# Mutating a minibinder against a Bradymonadales phosphatase domain

The target was a phosphotyrosine protein phosphatase I domain-containing protein from Bradymonadales.

Target sequence: MSTMTNKSKTRRIVFVCSGNICRSPLAEAMAKPMLEERGIPAVVISAGTLGLQGRSAAANSVTVAGEVGIDLEGHRSQGVSIPLMRMADHIVVMAPRHEAELVGKDRGLTGKIVRLWEYLDEDLDHIPDPVGQDVETFRVMRDRVQEALERWIGKL

Starting binder sequence: MEDEDEEDEEMEKVLEELWDMLENPPVSPEDIVEFYERVAKRHGNGEFIKLLDKLFKEILRLKEKKQ

Here is the predicted structure of the unmutated complex.
């Protein structure tokens, strides 16, 4: 990989959850305008540890994203891969299980892991998966992701 | 197991080539087509090509905002 100068370095950010259906697609889509607003050039992608391919975002994720002006209808799920993880500068995970799976495949990824829930004021040990729950549960997840991203990106 | 490691290394090289090509303009539409044809010939039209498509769209999004 070519070495870039500090002034022109594009960040490579991958958001990871289990299915790449509920949490990580929303985080990906929310992060893009936040990074743009701060003038941080970044390639932003999401993936899932379950290896689901080509699936749409959960209907409730599309709904709650739309409430804040974000369009998830074009999202299609993909699985994690070691080449993608190694390419990333930051691998942002939603739960300790995601970190454990990735580091278990390649211990060199440890230094890239960002634990998104650690950026919340709440005392949580993960960002709960809203799968199968009502739309209000998805709104809570969205608000948590938004808060944590604002804080994490604010420290870049 | 060993096949997986070699495939990963090849994919990493393809990703590095993509980054180099898009960070070092000028890159013509013909160069991009030739890149994709090489990768599709080697890796088919599977999951890796879909990943490259997503990365390419992201890089284009960033370059359009810079211009």
């Amino acid at each position: 990989m070519s070495t870039m100068t500090n002034k022109s370095k594009t960040r490579r950010i991958v958001f990871v959850c289990s299915g790449n259906i509920c949490r990580s697609p929303l985080a990906e889509a929310m992060a893009k305008p936040m990074l743009e607003e701060r003038g941080i050039p970044a390639v932003v992608i999401s993936a899932g540890t379950l290896g689901l391919q080509g699936r749409s975002a959960a209907a409730n994720s599309v709904t709650v994203a739309g409430e804040v002006g974000i369009d998830l209808e074009g999202h299609r799920s993909q699985g994690v891969s070691i080449p993608l993880m190694r390419m990333a500068d930051h691998i942002v995970v939603m739960a300790p299980r995601h970190e454990a799976e990735l580091v278990g495949k390649d211990r060199g990824l440890t230094g890239k892991i960002v634990r998104l829930w650690e950026y919340l004021d709440e005392d949580l040990d993960h960002i709960p998966d809203p799968v199968g729950q009502d739309v209000e549960t998805f709104r809570v997840m969205r608000d948590r992701v938004q808060e944590a991203l604002e804080r994490w990106i604010g420290k870049l | 197991m060993e096949d997986e490691d070699e495939e990963d290394e090849e994919m990493e090289k393809v990703l590095e080539e993509l980054w180099d090509m898009l960070e070092n303009p000028p890159v013509s539409p013909e160069d991009i087509v030739e890149f994709y044809e090489r990768v599709a010939k080697r890796h088919g039209n599977g999951e890796f090509i879909k990943l490259l498509d997503k990365l390419f769209k992201e890089i284009l999004r960033l370059k359009e905002k810079k211009q």

All structures and binding outcomes described here came from computation, and none from experimental measurement.

## 1. Tyrosine in place of Lys54

Tyrosine in place of Lys54 in the binder produced far looser predicted binding than the parent sequence, here the starting design. From the binder's third helix, the lysine had lain against the target's Ile45 and Gln78 and hydrogen-bonded to the backbone of Arg76. The variant could not be placed reliably on the target, so its contacts were unknown. A rigid ring may have been a poor substitute for a flexible chain whose charged tip can reach a backbone carbonyl.

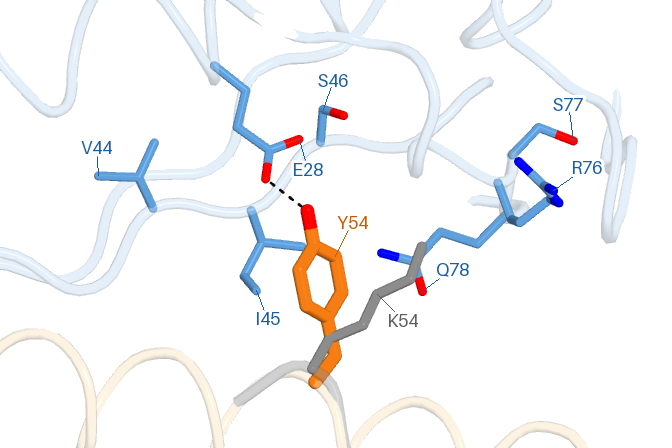
Tyrosine (orange) in place of binder Lys54 (gray), with target residues in blue, including Ile45, Arg76 and Gln78. Throughout, dashed lines are the polar contacts of just the one model drawn; some don't hold up in repeat predictions, and the text doesn't count them.

## 2. Tryptophan in place of Glu12

The variant with tryptophan in place of Glu12, modelled with the target, appeared to be a weaker binder. Glu12, in the binder's first helix, had touched the target's Pro83 and formed a salt bridge with Arg86. Tryptophan rested against both residues but could not pair charges with the arginine. Its added surface apparently did not repay that loss.

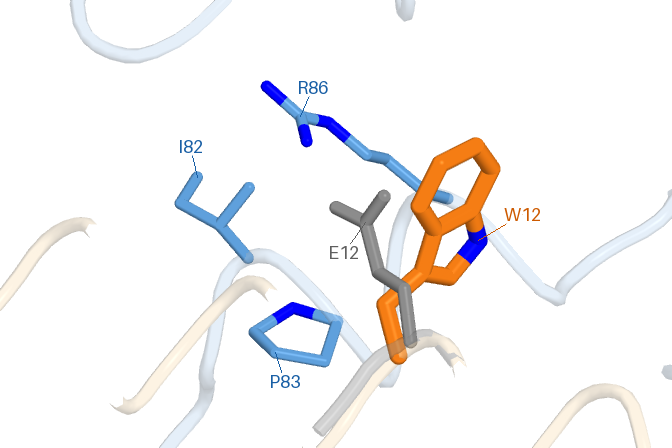
Tryptophan in place of binder Glu12, beside the target's Ile82, Pro83 and Arg86.

## 3. Lysine in place of Arg61

The variant with lysine in place of Arg61 was predicted to bind the target worse. This third-helix arginine had leaned on the target's Lys32 despite their like charges, formed a salt bridge with Glu36 and hydrogen-bonded to the backbone of Ala42. Lysine kept only the unfavorable proximity to Lys32. Binder Lys54 also traded its Arg76 and Gln78 contacts for a salt bridge with the target's Glu28. Positive charge alone seemed insufficient at position 61.

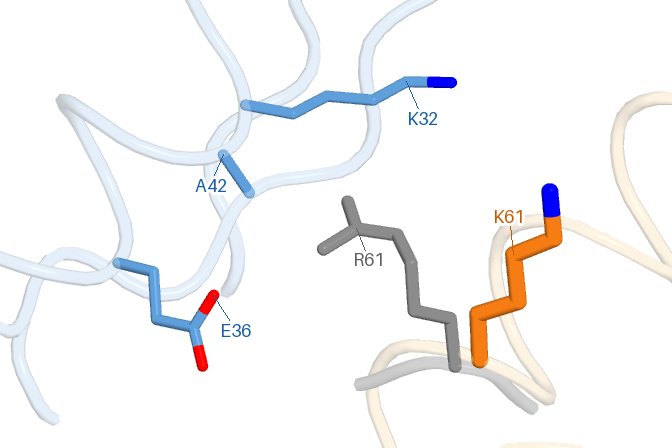
Lysine in place of binder Arg61, with the target's Lys32, Glu36 and Ala42.

## 4. Leucine in place of Asp8

Leucine in place of Asp8 gave predicted binding equivalent to that of the parent sequence. The first-helix aspartate had touched the target's Pro83, while leucine reached Ile82 as well, and binder Glu16 gained a salt bridge with the target's Arg12. Although leucine suited these nonpolar neighbors chemically, the added contacts brought no clear benefit, and Asp8 stayed.

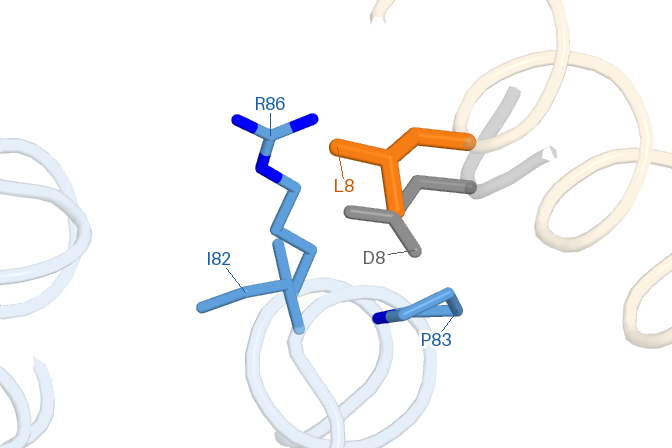
Leucine in place of binder Asp8, near the target's Ile82, Pro83 and Arg86.

## 5. Lysine in place of Glu16

Modelled in the complex, the variant with lysine in place of Glu16 seemed no different as a binder. Neither side chain held a steady contact with the target from this first-helix position, which probably explained why reversing the charge mattered so little in this parent sequence. The mutation was not kept.

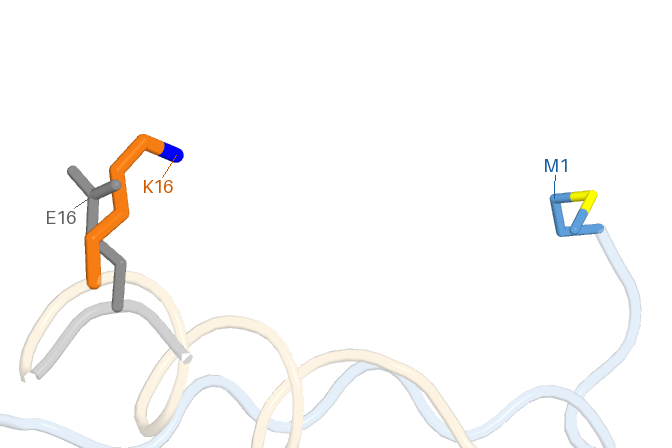
Lysine in place of binder Glu16, shown with the target's Met1.

## 6. Asparagine in place of Arg61

The variant with asparagine in place of Arg61 was expected to bind worse than the parent sequence. The short amide retained none of arginine's contacts with the target's Lys32, Glu36 and Ala42. Nearby, binder Glu58 lost its contact with the target's Val43 and its hydrogen bond to the Val44 backbone, and came close to the like-charged Glu28. Together with the lysine result, this suggested that arginine's reach and its broad, hydrogen-donating guanidinium group both mattered.

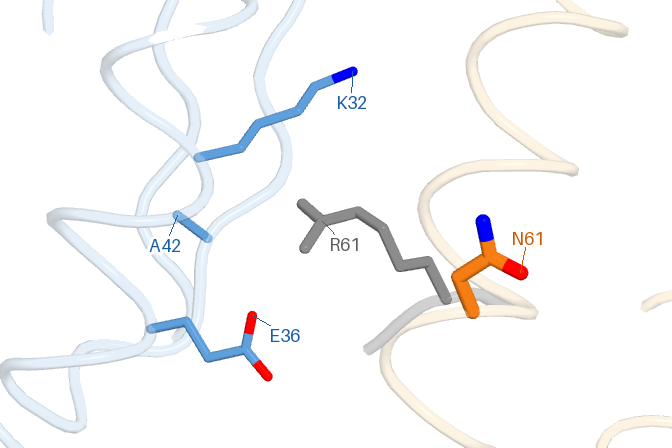
Asparagine in place of binder Arg61, with the target's Lys32, Glu36 and Ala42.

## 7. Phenylalanine in place of Leu62

Phenylalanine in place of Leu62 loosened predicted binding relative to the parent sequence. Near the end of the third helix, leucine had sat against the target's Ala42 and Val43. The ring met Thr10 and Pro41 instead, and although binder Ile59 picked up Val43, binder Arg61 lost its hydrogen bond to the Ala42 backbone. The larger side chain may have kept the helix from settling close to this strand of the target.

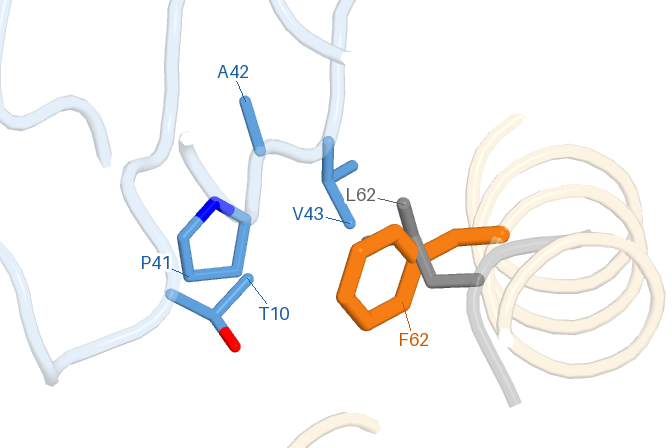
Phenylalanine in place of binder Leu62, among the target's Thr10, Pro41, Ala42 and Val43.

## 8. Arginine in place of Glu23

The variant with arginine in place of Glu23 emerged from modelling as an apparently weaker binder. The first-helix glutamate had only grazed the target's Thr10. Arginine brought a positive charge close to the target's Arg12, so repulsion was a likely cause. Even a position that contributes little contact can introduce an unfavorable one.

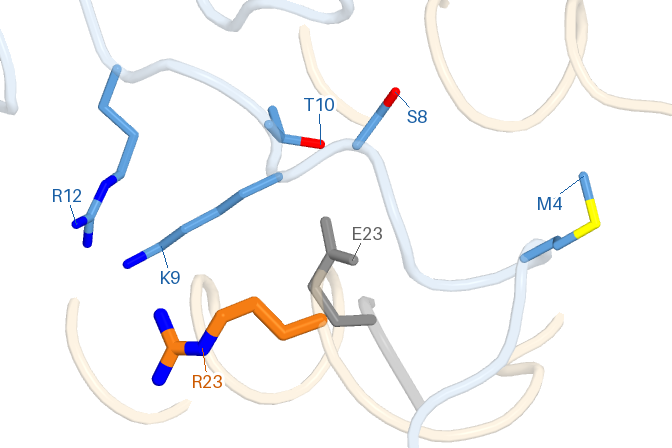
Arginine in place of binder Glu23, near the target's Lys9, Thr10 and Arg12.

## 9. Valine in place of Leu62

The variant with valine in place of Leu62 was predicted to bind the target far better. Valine preserved leucine's contacts with the target's Ala42 and Val43 and added Pro41. One helical turn along, binder Lys66 now touched Pro41 too and hydrogen-bonded to the target's Thr10. Set beside phenylalanine, this suggested that a compact nonpolar side chain let the end of the helix fit more snugly. This variant became the parent sequence.

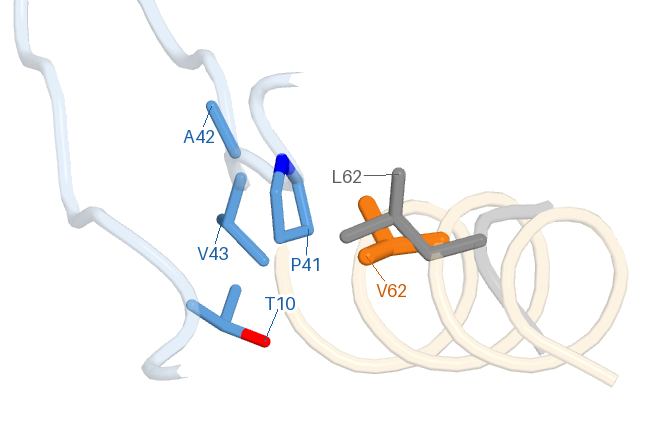
Valine in place of binder Leu62, among the target's Thr10, Pro41, Ala42 and Val43.

## 10. Phenylalanine in place of Met11

Phenylalanine in place of Met11 produced much looser predicted binding than the new parent sequence. Both side chains touched the target's Pro83, but contacts shifted along the first helix. Binder Asp8 left the target's Ile82, Glu12 no longer lay against Arg86, and Trp19 left Thr10, while binder Glu16 and Leu22 gained Met87 and Thr10, respectively. The stiff ring may have displaced the helix, although these shifts did not fully explain so large a drop.

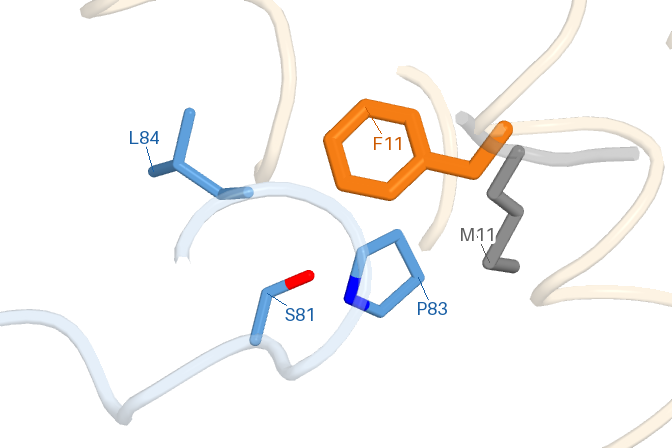
Phenylalanine in place of binder Met11, beside the target's Ser81, Pro83 and Leu84.

## 11. Aspartate in place of Glu16

In the modelled complex, the variant with aspartate in place of Glu16 looked like a weaker binder. In the parent sequence carrying Val62, Glu16 formed a salt bridge with the target's Arg12, which it had not held steadily when lysine was tried. Aspartate, shorter by a methylene group, made no lasting contact and presumably could not reach. The binder also lost the same contacts with the target's Ile82, Arg86 and Thr10 as in the preceding variant.

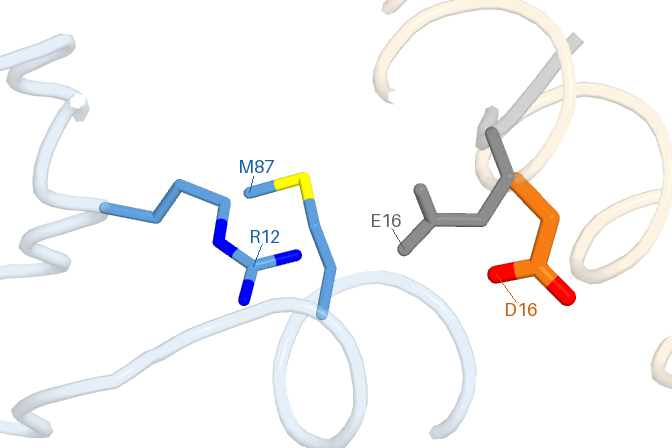
Aspartate in place of binder Glu16, with the target's Arg12 and Met87.

## 12. Tryptophan in place of Leu51

The variant with tryptophan in place of Leu51 was computed to bind the target worse. In the third helix, leucine had rested on the target's Leu84. Tryptophan kept that contact, added Gln78 and Ser81, and hydrogen-bonded to the backbone of Gly79. However, the first helix again gave up contacts with the target's Ile82, Arg86 and Thr10, while forming others with Met87 and Thr10. The bulky indole may have gained locally at the expense of the overall fit.

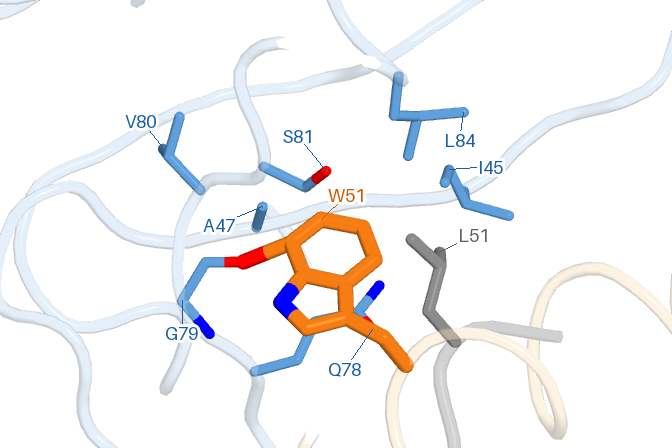
Tryptophan in place of binder Leu51, with target residues including Gln78, Gly79, Ser81 and Leu84.

## 13. Glutamate in place of Lys54

Glutamate in place of Lys54 weakened predicted binding compared with the parent sequence. It touched the target's Ile45 and hydrogen-bonded to Gln78, but lost lysine's bond to the Arg76 backbone and put a negative charge near Glu28. Binder Leu55 also slipped away from the target's Ile45. Along with the tyrosine result, this pointed to a preference for a flexible, positively charged hydrogen-bond donor here.

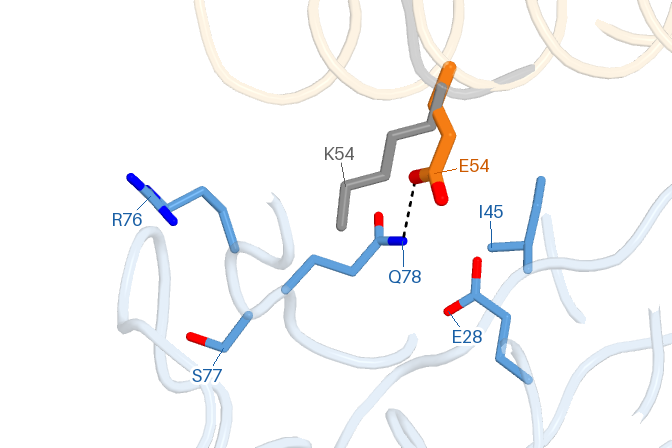
Glutamate in place of binder Lys54, with target residues including Glu28, Ile45, Arg76 and Gln78.

## 14. Tyrosine in place of Glu12

The variant with tyrosine in place of Glu12, modelled with the target, was seemingly a stronger binder. Tyrosine gave up the salt bridge with the target's Arg86, but lay against Pro83 and Arg86 and extended to Met87. Binder Glu9 took over the pairing with Arg86. Tryptophan had gained neither the Met87 contact nor a replacement salt bridge, which may explain the difference, though it was tried before Val62 was present. Tyr12 joined Val62 in the parent sequence.

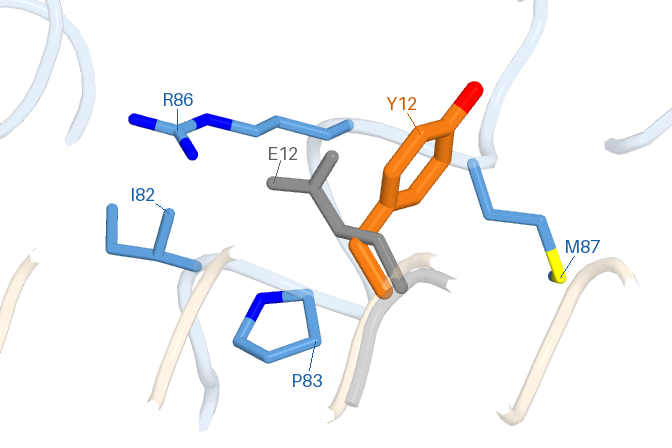
Tyrosine in place of binder Glu12, beside the target's Ile82, Pro83, Arg86 and Met87.

## 15. Tyrosine in place of Phe48

The variant with tyrosine in place of Phe48 was predicted to bind worse than the updated parent sequence. Neither ring made steady contact with the target from this third-helix position, yet the salt bridge between binder Glu9 and the target's Arg86 disappeared. The added hydroxyl may have disturbed the binder's own packing, but the contacts offered no direct explanation.

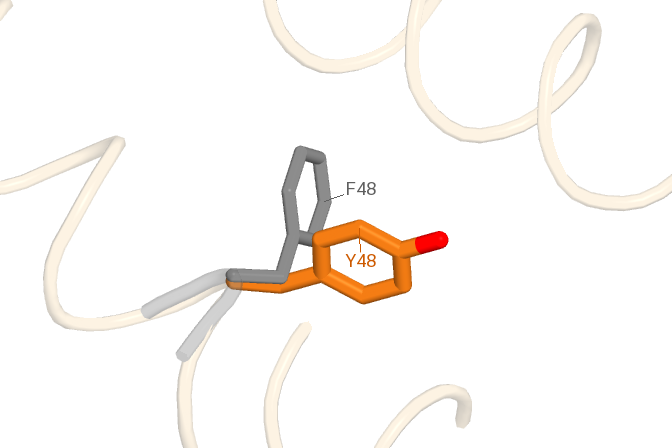
Tyrosine in place of binder Phe48, with no target residue near enough to be drawn.

## 16. Histidine in place of Leu15

Histidine in place of Leu15 led to far looser predicted binding than the parent sequence. From the first helix, leucine had nestled against the target's Pro83 and Met87. Modelling found no dependable arrangement for the variant on the target, so new contacts could not be assigned. A flat, polar imidazole was plausibly a poor match in both shape and chemistry for this nonpolar patch.

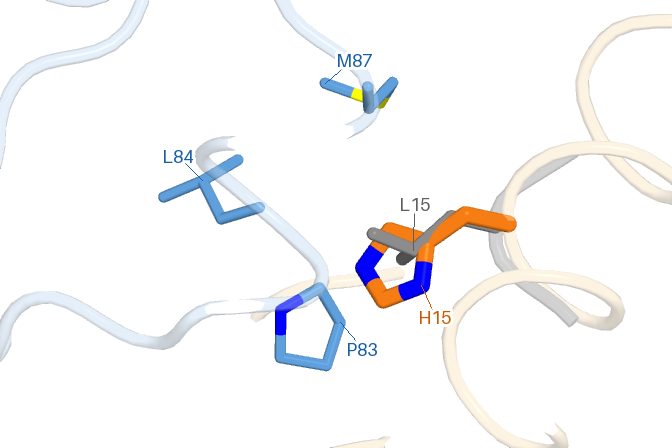
Histidine in place of binder Leu15, with the target's Pro83, Leu84 and Met87.

## 17. Phenylalanine in place of Leu15

The variant with phenylalanine in place of Leu15 appeared in the modelled complex to be a much weaker binder. The ring retained the target's Pro83 and Met87 and added Leu84, so the contacts alone did not account for the result. Since polar and nonpolar rings both fared badly, the site probably depended on leucine's size and branched shape as well as its hydrophobicity.

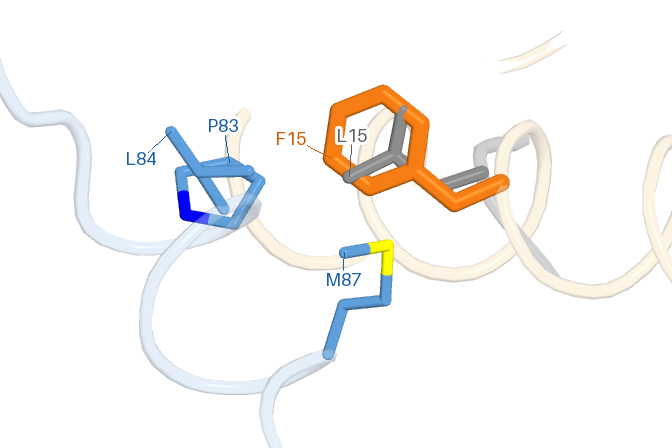
Phenylalanine in place of binder Leu15, with the target's Pro83, Leu84 and Met87.

## 18. Lysine in place of Arg61

The variant with lysine in place of Arg61, this time alongside Tyr12 and Val62, was predicted to bind the target worse. Lysine again lost the links to the target's Glu36 and Ala42 while remaining near Lys32. Binder Lys54 and Glu58 also lost their hydrogen bonds to the target's backbone at Arg76 and Val44, respectively. The repeated result suggested that arginine helped hold this whole stretch of helix in position.

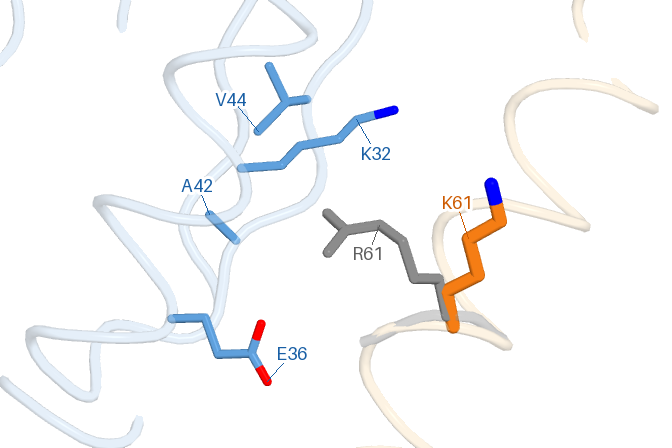
Lysine in place of binder Arg61, with the target's Lys32, Glu36, Ala42 and Val44.

## 19. Proline in place of Glu47

Proline in place of Glu47 produced looser predicted binding than the parent sequence. Glutamate had touched the target's Gln53 from the third helix, whereas proline made no steady contact. Binder Glu9 and Glu16 lost their salt bridges with the target's Arg86 and Arg12, although Tyr12 gained a hydrogen bond to Arg86. Proline restricts the backbone and lacks an amide hydrogen, so it may have shifted the helices relative to one another.

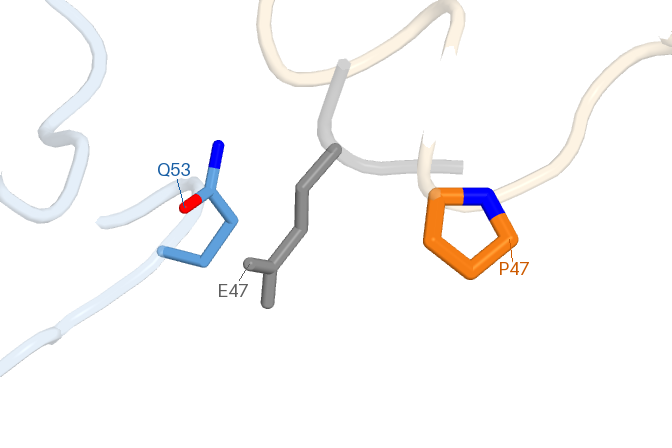
Proline in place of binder Glu47, near the target's Gln53.

## The final design

The best design carried tyrosine in place of Glu12 and valine in place of Leu62. Its interface was modelled with confidence, and it was predicted to bind far better than the starting design.

Final binder sequence: MEDEDEEDEEMYKVLEELWDMLENPPVSPEDIVEFYERVAKRHGNGEFIKLLDKLFKEILRVKEKKQ

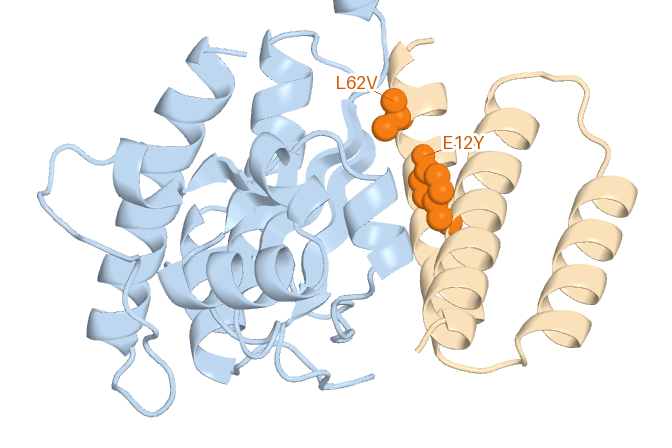
The whole final complex, with the target in pale blue, the binder in pale orange and the side chains that differ from the start as orange spheres.

## What the predictions favored

On the binder's first helix, the predictions favored a close nonpolar fit around the target's Pro83 and Met87, with methionine at position 11, tyrosine at 12 and leucine at 15. Glutamates at 9 and 16 paired with the target's Arg86 and Arg12. Binder Trp19 covered the target's Thr10, Arg12 and Val43, though no alternative was tried there.

On the third helix, they favored leucine at 51 against the target's Leu84 and a compact valine at 62 against Pro41, Ala42 and Val43. Long polar side chains anchored this helix to the target's backbone: Lys54 to Arg76, Glu58 to Val44, and Arg61 to Ala42. The last two also paired with the target's Lys32 and Glu36, respectively. Binder Glu58, like Leu55 against the target's Ile45 and Met87, was never varied.

The predictions disfavored rings at binder positions 11, 15, 51, 54 and 62, tryptophan at 12, proline at 47 and tyrosine at 48. They also argued against shortening Glu16 or Arg61, and against placing positive charge at 23 near the target's Arg12 or negative charge at 54 near its Glu28. Overall, this target appeared to reward side chains that fitted closely while preserving the surrounding salt bridges and backbone hydrogen bonds.